# Reading the interface between a minibinder and RelE

The target is RelE, the toxin of a bacterial addiction module: MFAIEFTPEAKDDLGWFKKNERKLILDGIEANLRYEPTVITANRKQLRPNRTAKWELRIDRYRVFYDVTSVVQIVSIEAVGLKLRNKLYFRGKERQL

The starting design is a 63-residue minibinder: QISFGQLFLKVAKERGSDYAFPGADPKHKEIFLEVKKIIEESGEKDPQILSDLRFFEDIYKDQ

This is the structural model for those sequences.
């Protein structure tokens, strides 16, 4: 089972969401990333090279960007965004990876 | 050395739980409080560990 850690940026991103939204996101992270976080599923995919993260978890309209250090079994949550009308936003700003 | 997440996971496993970190589930709160006690009693001063402690503590204060 993997330990899950949050970067300062990810914590700031989570602080942007309402309490009920943070609950949904955190529950999804716990349910999907503690085991086999590098196995591709309907909700987990590997990203093309970018400066944010190597992996994406989809939770409803939210997107969790994470990296995995398998030798020490750590998942690092790098950023959390919102997918709205096929565009990705971080704290209200549209960004592309 | 050890991170907040690794400490949480260690304490959770010792309790027969498979939780990886304190989430929104009320069942996580007891493990979180034990982890908090360990950090506070150890005199731990690593800024990252203390930042994680405060982040999860704020989640439970809003419940």

The site on RelE spans strand residues Ala3 to Phe6, helical residues including Lys11, Leu14, Lys19, Arg22, Lys23, Leu26, Asp27 and Glu30, and loop residues Met1, Phe2, Arg34 and Tyr35. All structures and binding effects here are computed predictions, not laboratory measurements.

Each round makes substitutions in the incumbent, the best binder so far.

## Round 1

Problem: Binder loop residue Ala24 rests against the target's Lys23. What does Ala24→Asp do?

Solution: Predicted affinity is lower, and the variant has no reliable docking position. Aspartate could in principle pair with lysine, but it may be repelled by the target's nearby Asp27.

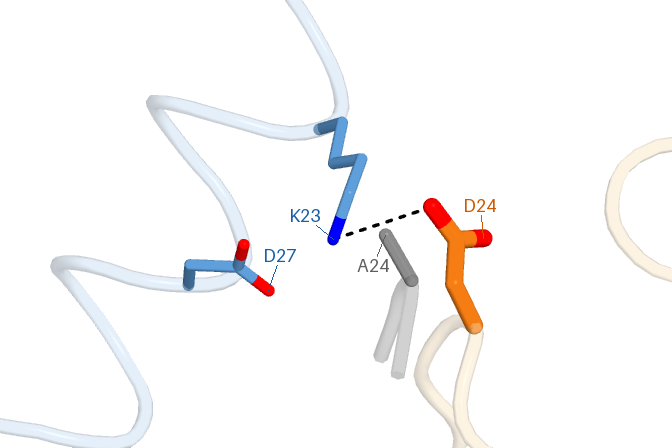
Ala24→Asp beside target Lys23 and Asp27, with the old side chain gray, the new one orange and target residues blue. Here and below, any dashes link polar atoms that lie close in one sampled model; the description keeps to bonds found in a majority of the models.

## Round 2

Problem: Phe21, in the same loop, lies against target Ile4, Phe6, Leu26, Ile29 and Glu30. How does Phe21→Met fare?

Solution: Predicted affinity is much higher, and this becomes the incumbent. Methionine keeps those neighbours and adds a backbone hydrogen bond to Glu30. Binder Ala24 gains a backbone bond to target Asp27, and binder Asp58 a salt bridge to target Arg22. A flexible chain probably settles into this mostly hydrophobic patch more easily than a rigid ring.

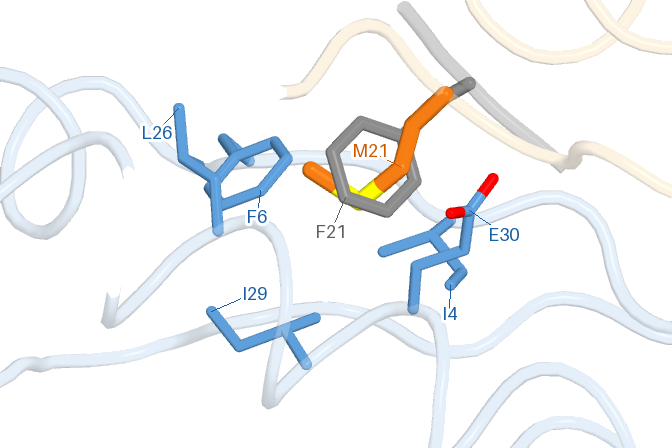
Phe21→Met among target Ile4, Phe6, Leu26, Ile29 and Glu30.

## Round 3

Problem: Ala24 now touches target Lys23 and bonds through its backbone to target Asp27. What follows from Ala24→Leu?

Solution: The substitution gives lower predicted affinity. Leucine still touches Lys23 but loses the hydrogen bond. Together with the aspartate result, this suggests the loop sits best with a small side chain here.

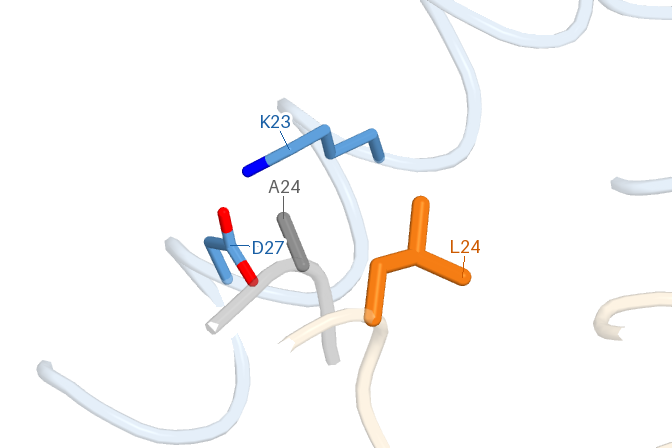
Ala24→Leu near target Lys23 and Asp27.

## Round 4

Problem: Ser51, on the binder's third helix, hydrogen-bonds to target Lys11. What is the effect of Ser51→Tyr?

Solution: Predicted affinity is lower. The ring leans on Lys11 without forming the hydrogen bond, and the added surface apparently does not repay that loss.

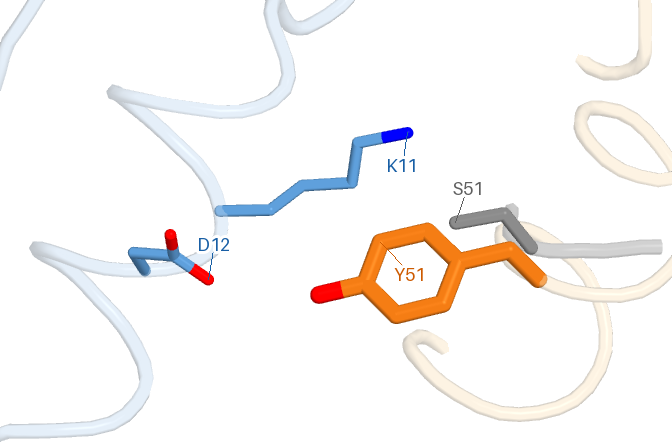
Ser51→Tyr next to target Lys11 and Asp12.

## Round 5

Problem: Phe56, also on the third helix, contacts target Phe6 and Leu26. What happens with Phe56→Asp?

Solution: Predicted affinity is far lower, and no dependable complex emerges. Burying a carboxylate against nonpolar groups strips away its water without offering a partner, which likely explains the drop.

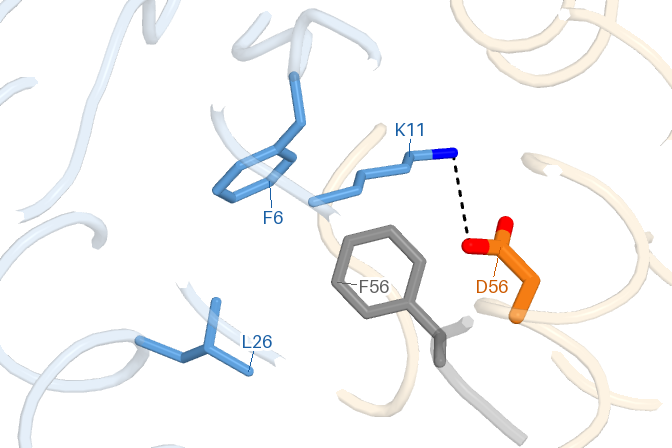
Phe56→Asp with target Phe6, Lys11 and Leu26.

## Round 6

Problem: Leu9, on the binder's first helix, sits against target Met1 and Ala3. How does Leu9→Phe compare?

Solution: It has much lower predicted affinity, and the binder's placement becomes uncertain. Both residues are hydrophobic, so shape is the likely issue: the ring may not fit where leucine does.

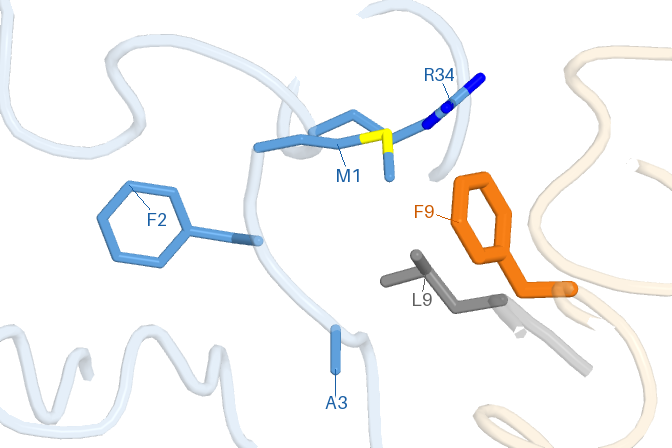
Leu9→Phe beside target Met1, Phe2, Ala3 and Arg34.

## Round 7

Problem: In the binder's loop, Tyr19 grazes target Met1, Glu30 and Arg34, while Gly23 brushes target Asp27. Lys27, on the second helix, has no lasting target contact. What comes of Tyr19→Leu/Gly23→Ile/Lys27→Glu?

Solution: Predicted affinity is higher, and all three substitutions enter the incumbent. Leu19 nestles against Met1 and Arg34. Ile23 covers target Leu26 and Asp27 and makes a backbone hydrogen bond to the latter, while Glu27 stays clear of the target. Binder Asp18 gives up its salt bridge to target Arg34 and gains a backbone bond to target Tyr35. Closer nonpolar contact plausibly helps, but no single substitution can be credited.

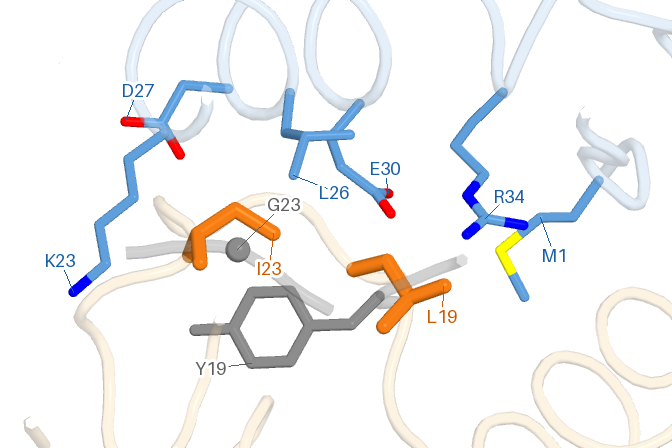
Tyr19→Leu/Gly23→Ile with target Met1, Leu26, Asp27 and Arg34.

## Round 8

Problem: Asp62, near the binder's C-terminus, forms a salt bridge with target Lys19. What does Asp62→Asn change?

Solution: Predicted affinity ends up far lower. Asparagine only skims Lys19, and some distant contacts shift as well. Because the two side chains are almost the same size, the missing charge is the likely cause.

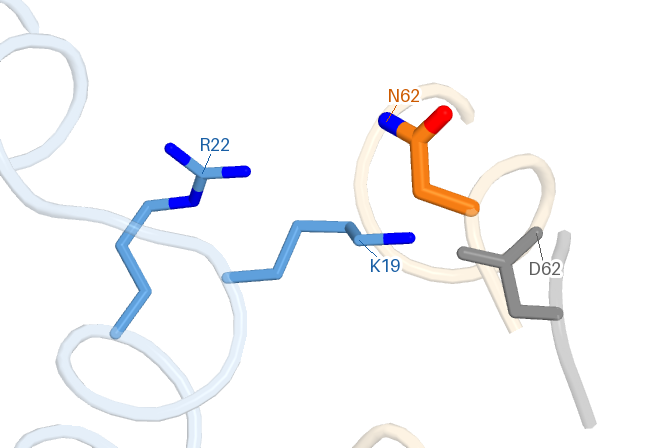
Asp62→Asn near target Lys19 and Arg22.

## Round 9

Problem: In this incumbent, Phe56 rests on target Phe6. What is the result of Phe56→Trp?

Solution: Predicted affinity is lower. Tryptophan reaches both Phe6 and target Leu26, but binder Ser3, Leu9 and Lys13 lose contacts near the target's N-terminus. The larger ring may nudge the whole binder, so extra local contact need not improve the interface.

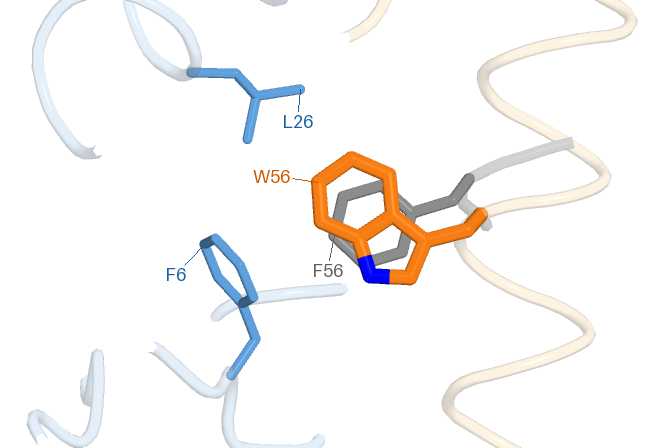
Phe56→Trp against target Phe6 and Leu26.

## Round 10

Problem: Ser3, near the binder's N-terminus, touches and hydrogen-bonds to target Glu5. Asp18 bonds through its backbone to target Tyr35, and third-helix Arg54 has no regular target partner. How does Ser3→Thr/Asp18→Lys/Arg54→Lys do?

Solution: The trio has lower predicted affinity. Thr3 preserves the Glu5 contacts and Lys54 remains unengaged, while the backbone bond at position 18 moves to target Arg34. Binder Leu19 loses its hold on Arg34. This round alone cannot apportion the loss.

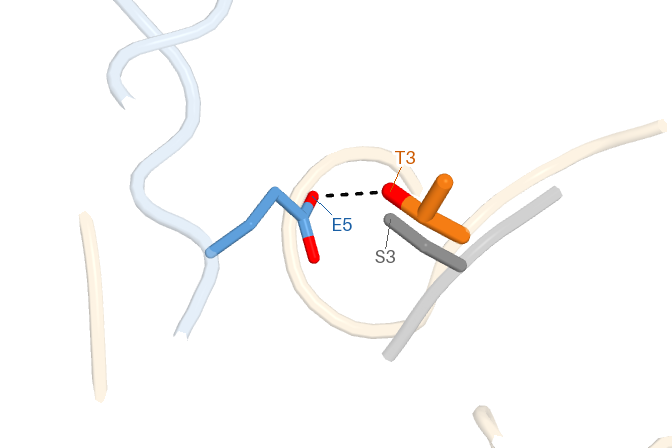
Ser3→Thr beside target Glu5.

## Round 11

Problem: Asp18 again starts with its backbone bond to target Tyr35. What does Asp18→Lys do by itself?

Solution: Predicted affinity is much lower. The bond again switches to target Arg34, and binder Leu9 loses touch with target Phe2. A positive charge near Arg34 may be unfavorable, though the contacts do not fully explain so large an effect.

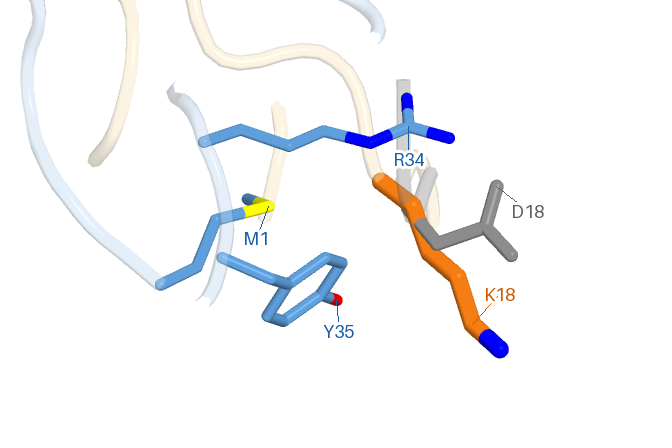
Asp18→Lys with target Met1, Arg34 and Tyr35.

## Round 12

Problem: Binder Asp18, Ser51 and Phe56 contact target Tyr35, Lys11 and Phe6, respectively. What about Asp18→Lys/Ser51→Asp/Phe56→Trp?

Solution: Together they yield lower predicted affinity. Asp51 forms a salt bridge with Lys11, Trp56 extends to target Leu26, and Lys18 bonds to target Arg34. The drop is milder than with Lys18 alone, so the salt bridge may compensate in part, but Asp51 is not tested separately.

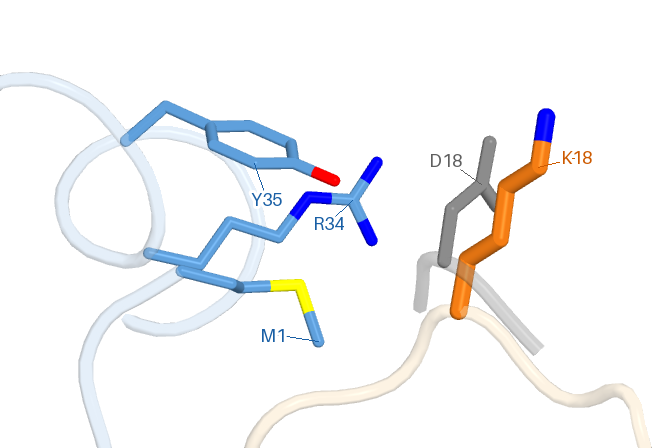
Asp18→Lys near target Met1, Arg34 and Tyr35.

## Round 13

Problem: Ser3 lies against target Glu5 and hydrogen-bonds to it. How does Ser3→Thr fare alone?

Solution: Predicted affinity is essentially unchanged, and the incumbent stays. Threonine makes the same contacts, suggesting that its hydroxyl does the same job and its extra methyl matters little.

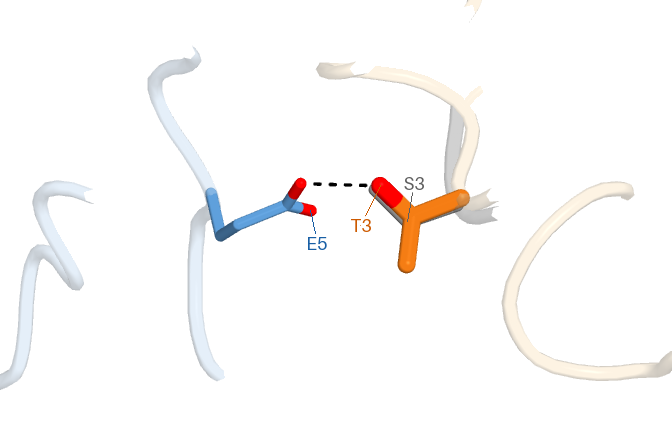
Ser3→Thr alongside target Glu5.

## Round 14

Problem: Binder Ser3 and Asp18 bond to target Glu5 and Tyr35, while second-helix Ser42 makes no consistent target contact. What follows from Ser3→Thr/Asp18→Lys/Ser42→Arg?

Solution: Predicted affinity is far lower. Thr3 keeps Glu5, Arg42 finds no partner, and Lys18 bonds to target Arg34. Binder Lys13 and Leu19 both slip off target Met1. Lys18 is the likeliest cause, since it produces a similarly large drop alone.

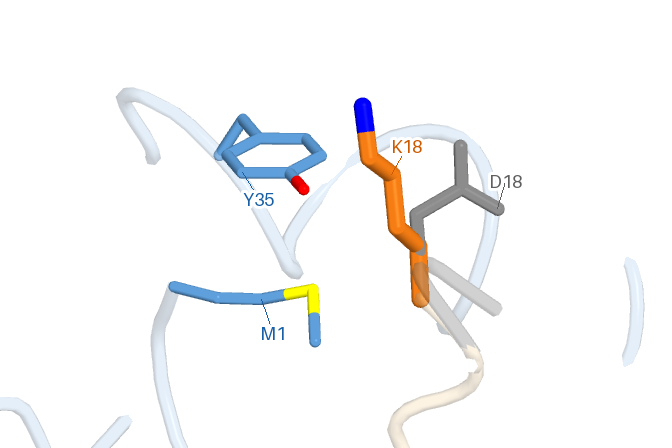
Asp18→Lys beside target Met1 and Tyr35.

## Round 15

Problem: Leu9 contacts target Met1, Phe2 and Ala3. Third-helix Lys61 lightly touches target Lys19, and terminal Gln63 hydrogen-bonds to target Lys23. What happens with Leu9→Phe/Lys61→Tyr/Gln63→Trp?

Solution: The result is much lower predicted affinity, without a trustworthy binding position. Phe9 alone does the same in round 6 and may suffice here, leaving the other two substitutions hard to judge.

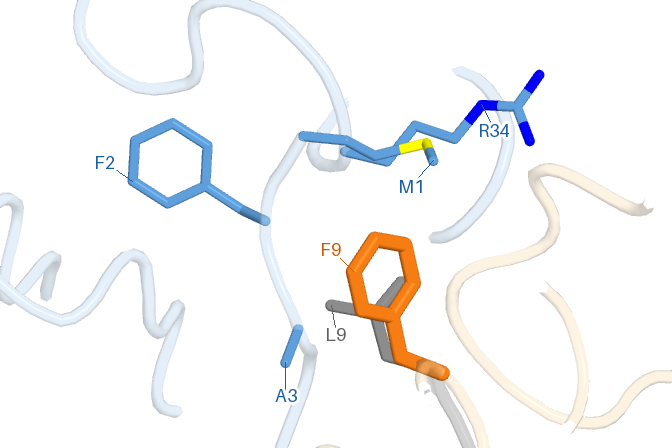
Leu9→Phe with target Met1, Phe2, Ala3 and Arg34.

## Round 16

Problem: Ile23 lies on target Leu26 and Asp27, with a backbone bond to Asp27. Third-helix Phe55 covers target Lys11 and Leu14, and Phe56 meets target Phe6. What is the effect of Ile23→Asp/Phe55→Val/Phe56→Val?

Solution: Predicted affinity is far lower, and the docking is too uncertain to assign contacts. Aspartate would bring a like charge toward Asp27, and the valines would bury less surface than the rings. Any of these could contribute.

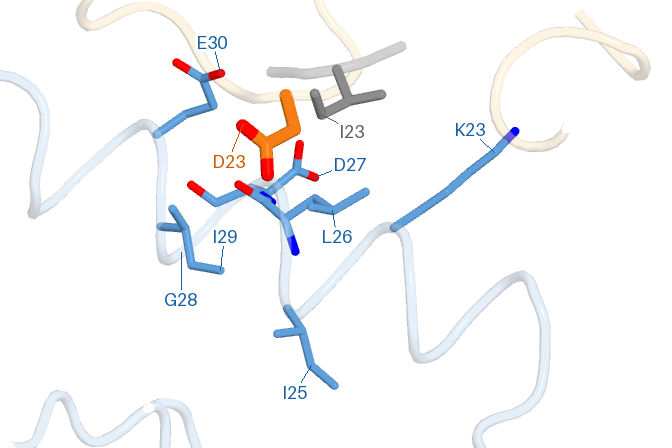
Ile23→Asp, overlaid on the incumbent's pose, near target Lys23, Leu26, Asp27 and Glu30.

## The resulting design

The best design comes from round 7 and carries Tyr19→Leu/Phe21→Met/Gly23→Ile/Lys27→Glu. Its predicted affinity is much higher than the starting design's, and its interface is modelled with confidence.

Its sequence is: QISFGQLFLKVAKERGSDLAMPIADPEHKEIFLEVKKIIEESGEKDPQILSDLRFFEDIYKDQ

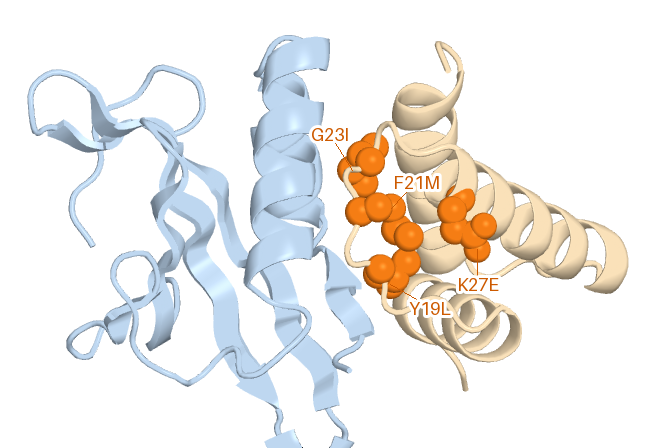
The final complex, with the target pale blue, the binder pale orange and side chains that differ from the start as orange spheres.

## What RelE wants from a binder

The predictions favor nonpolar side chains of well-matched size: binder Leu9 against the target's first three residues, and Phe56 against target Phe6, with Phe55 alongside on target Leu14. In the loop, they favor methionine over phenylalanine at position 21, although Met21 is not a steady contact in the final model. Leu19 and Ile23 add packing, but are supported only jointly with Glu27.

Around these, the predictions favor a negative charge at binder position 62 for target Lys19, aspartate over lysine at 18, serine over tyrosine at 51 for target Lys11, and either serine or threonine at 3 for target Glu5.

They argue against larger rings at positions 9 and 56, a charge at 56, and aspartate or leucine in place of Ala24.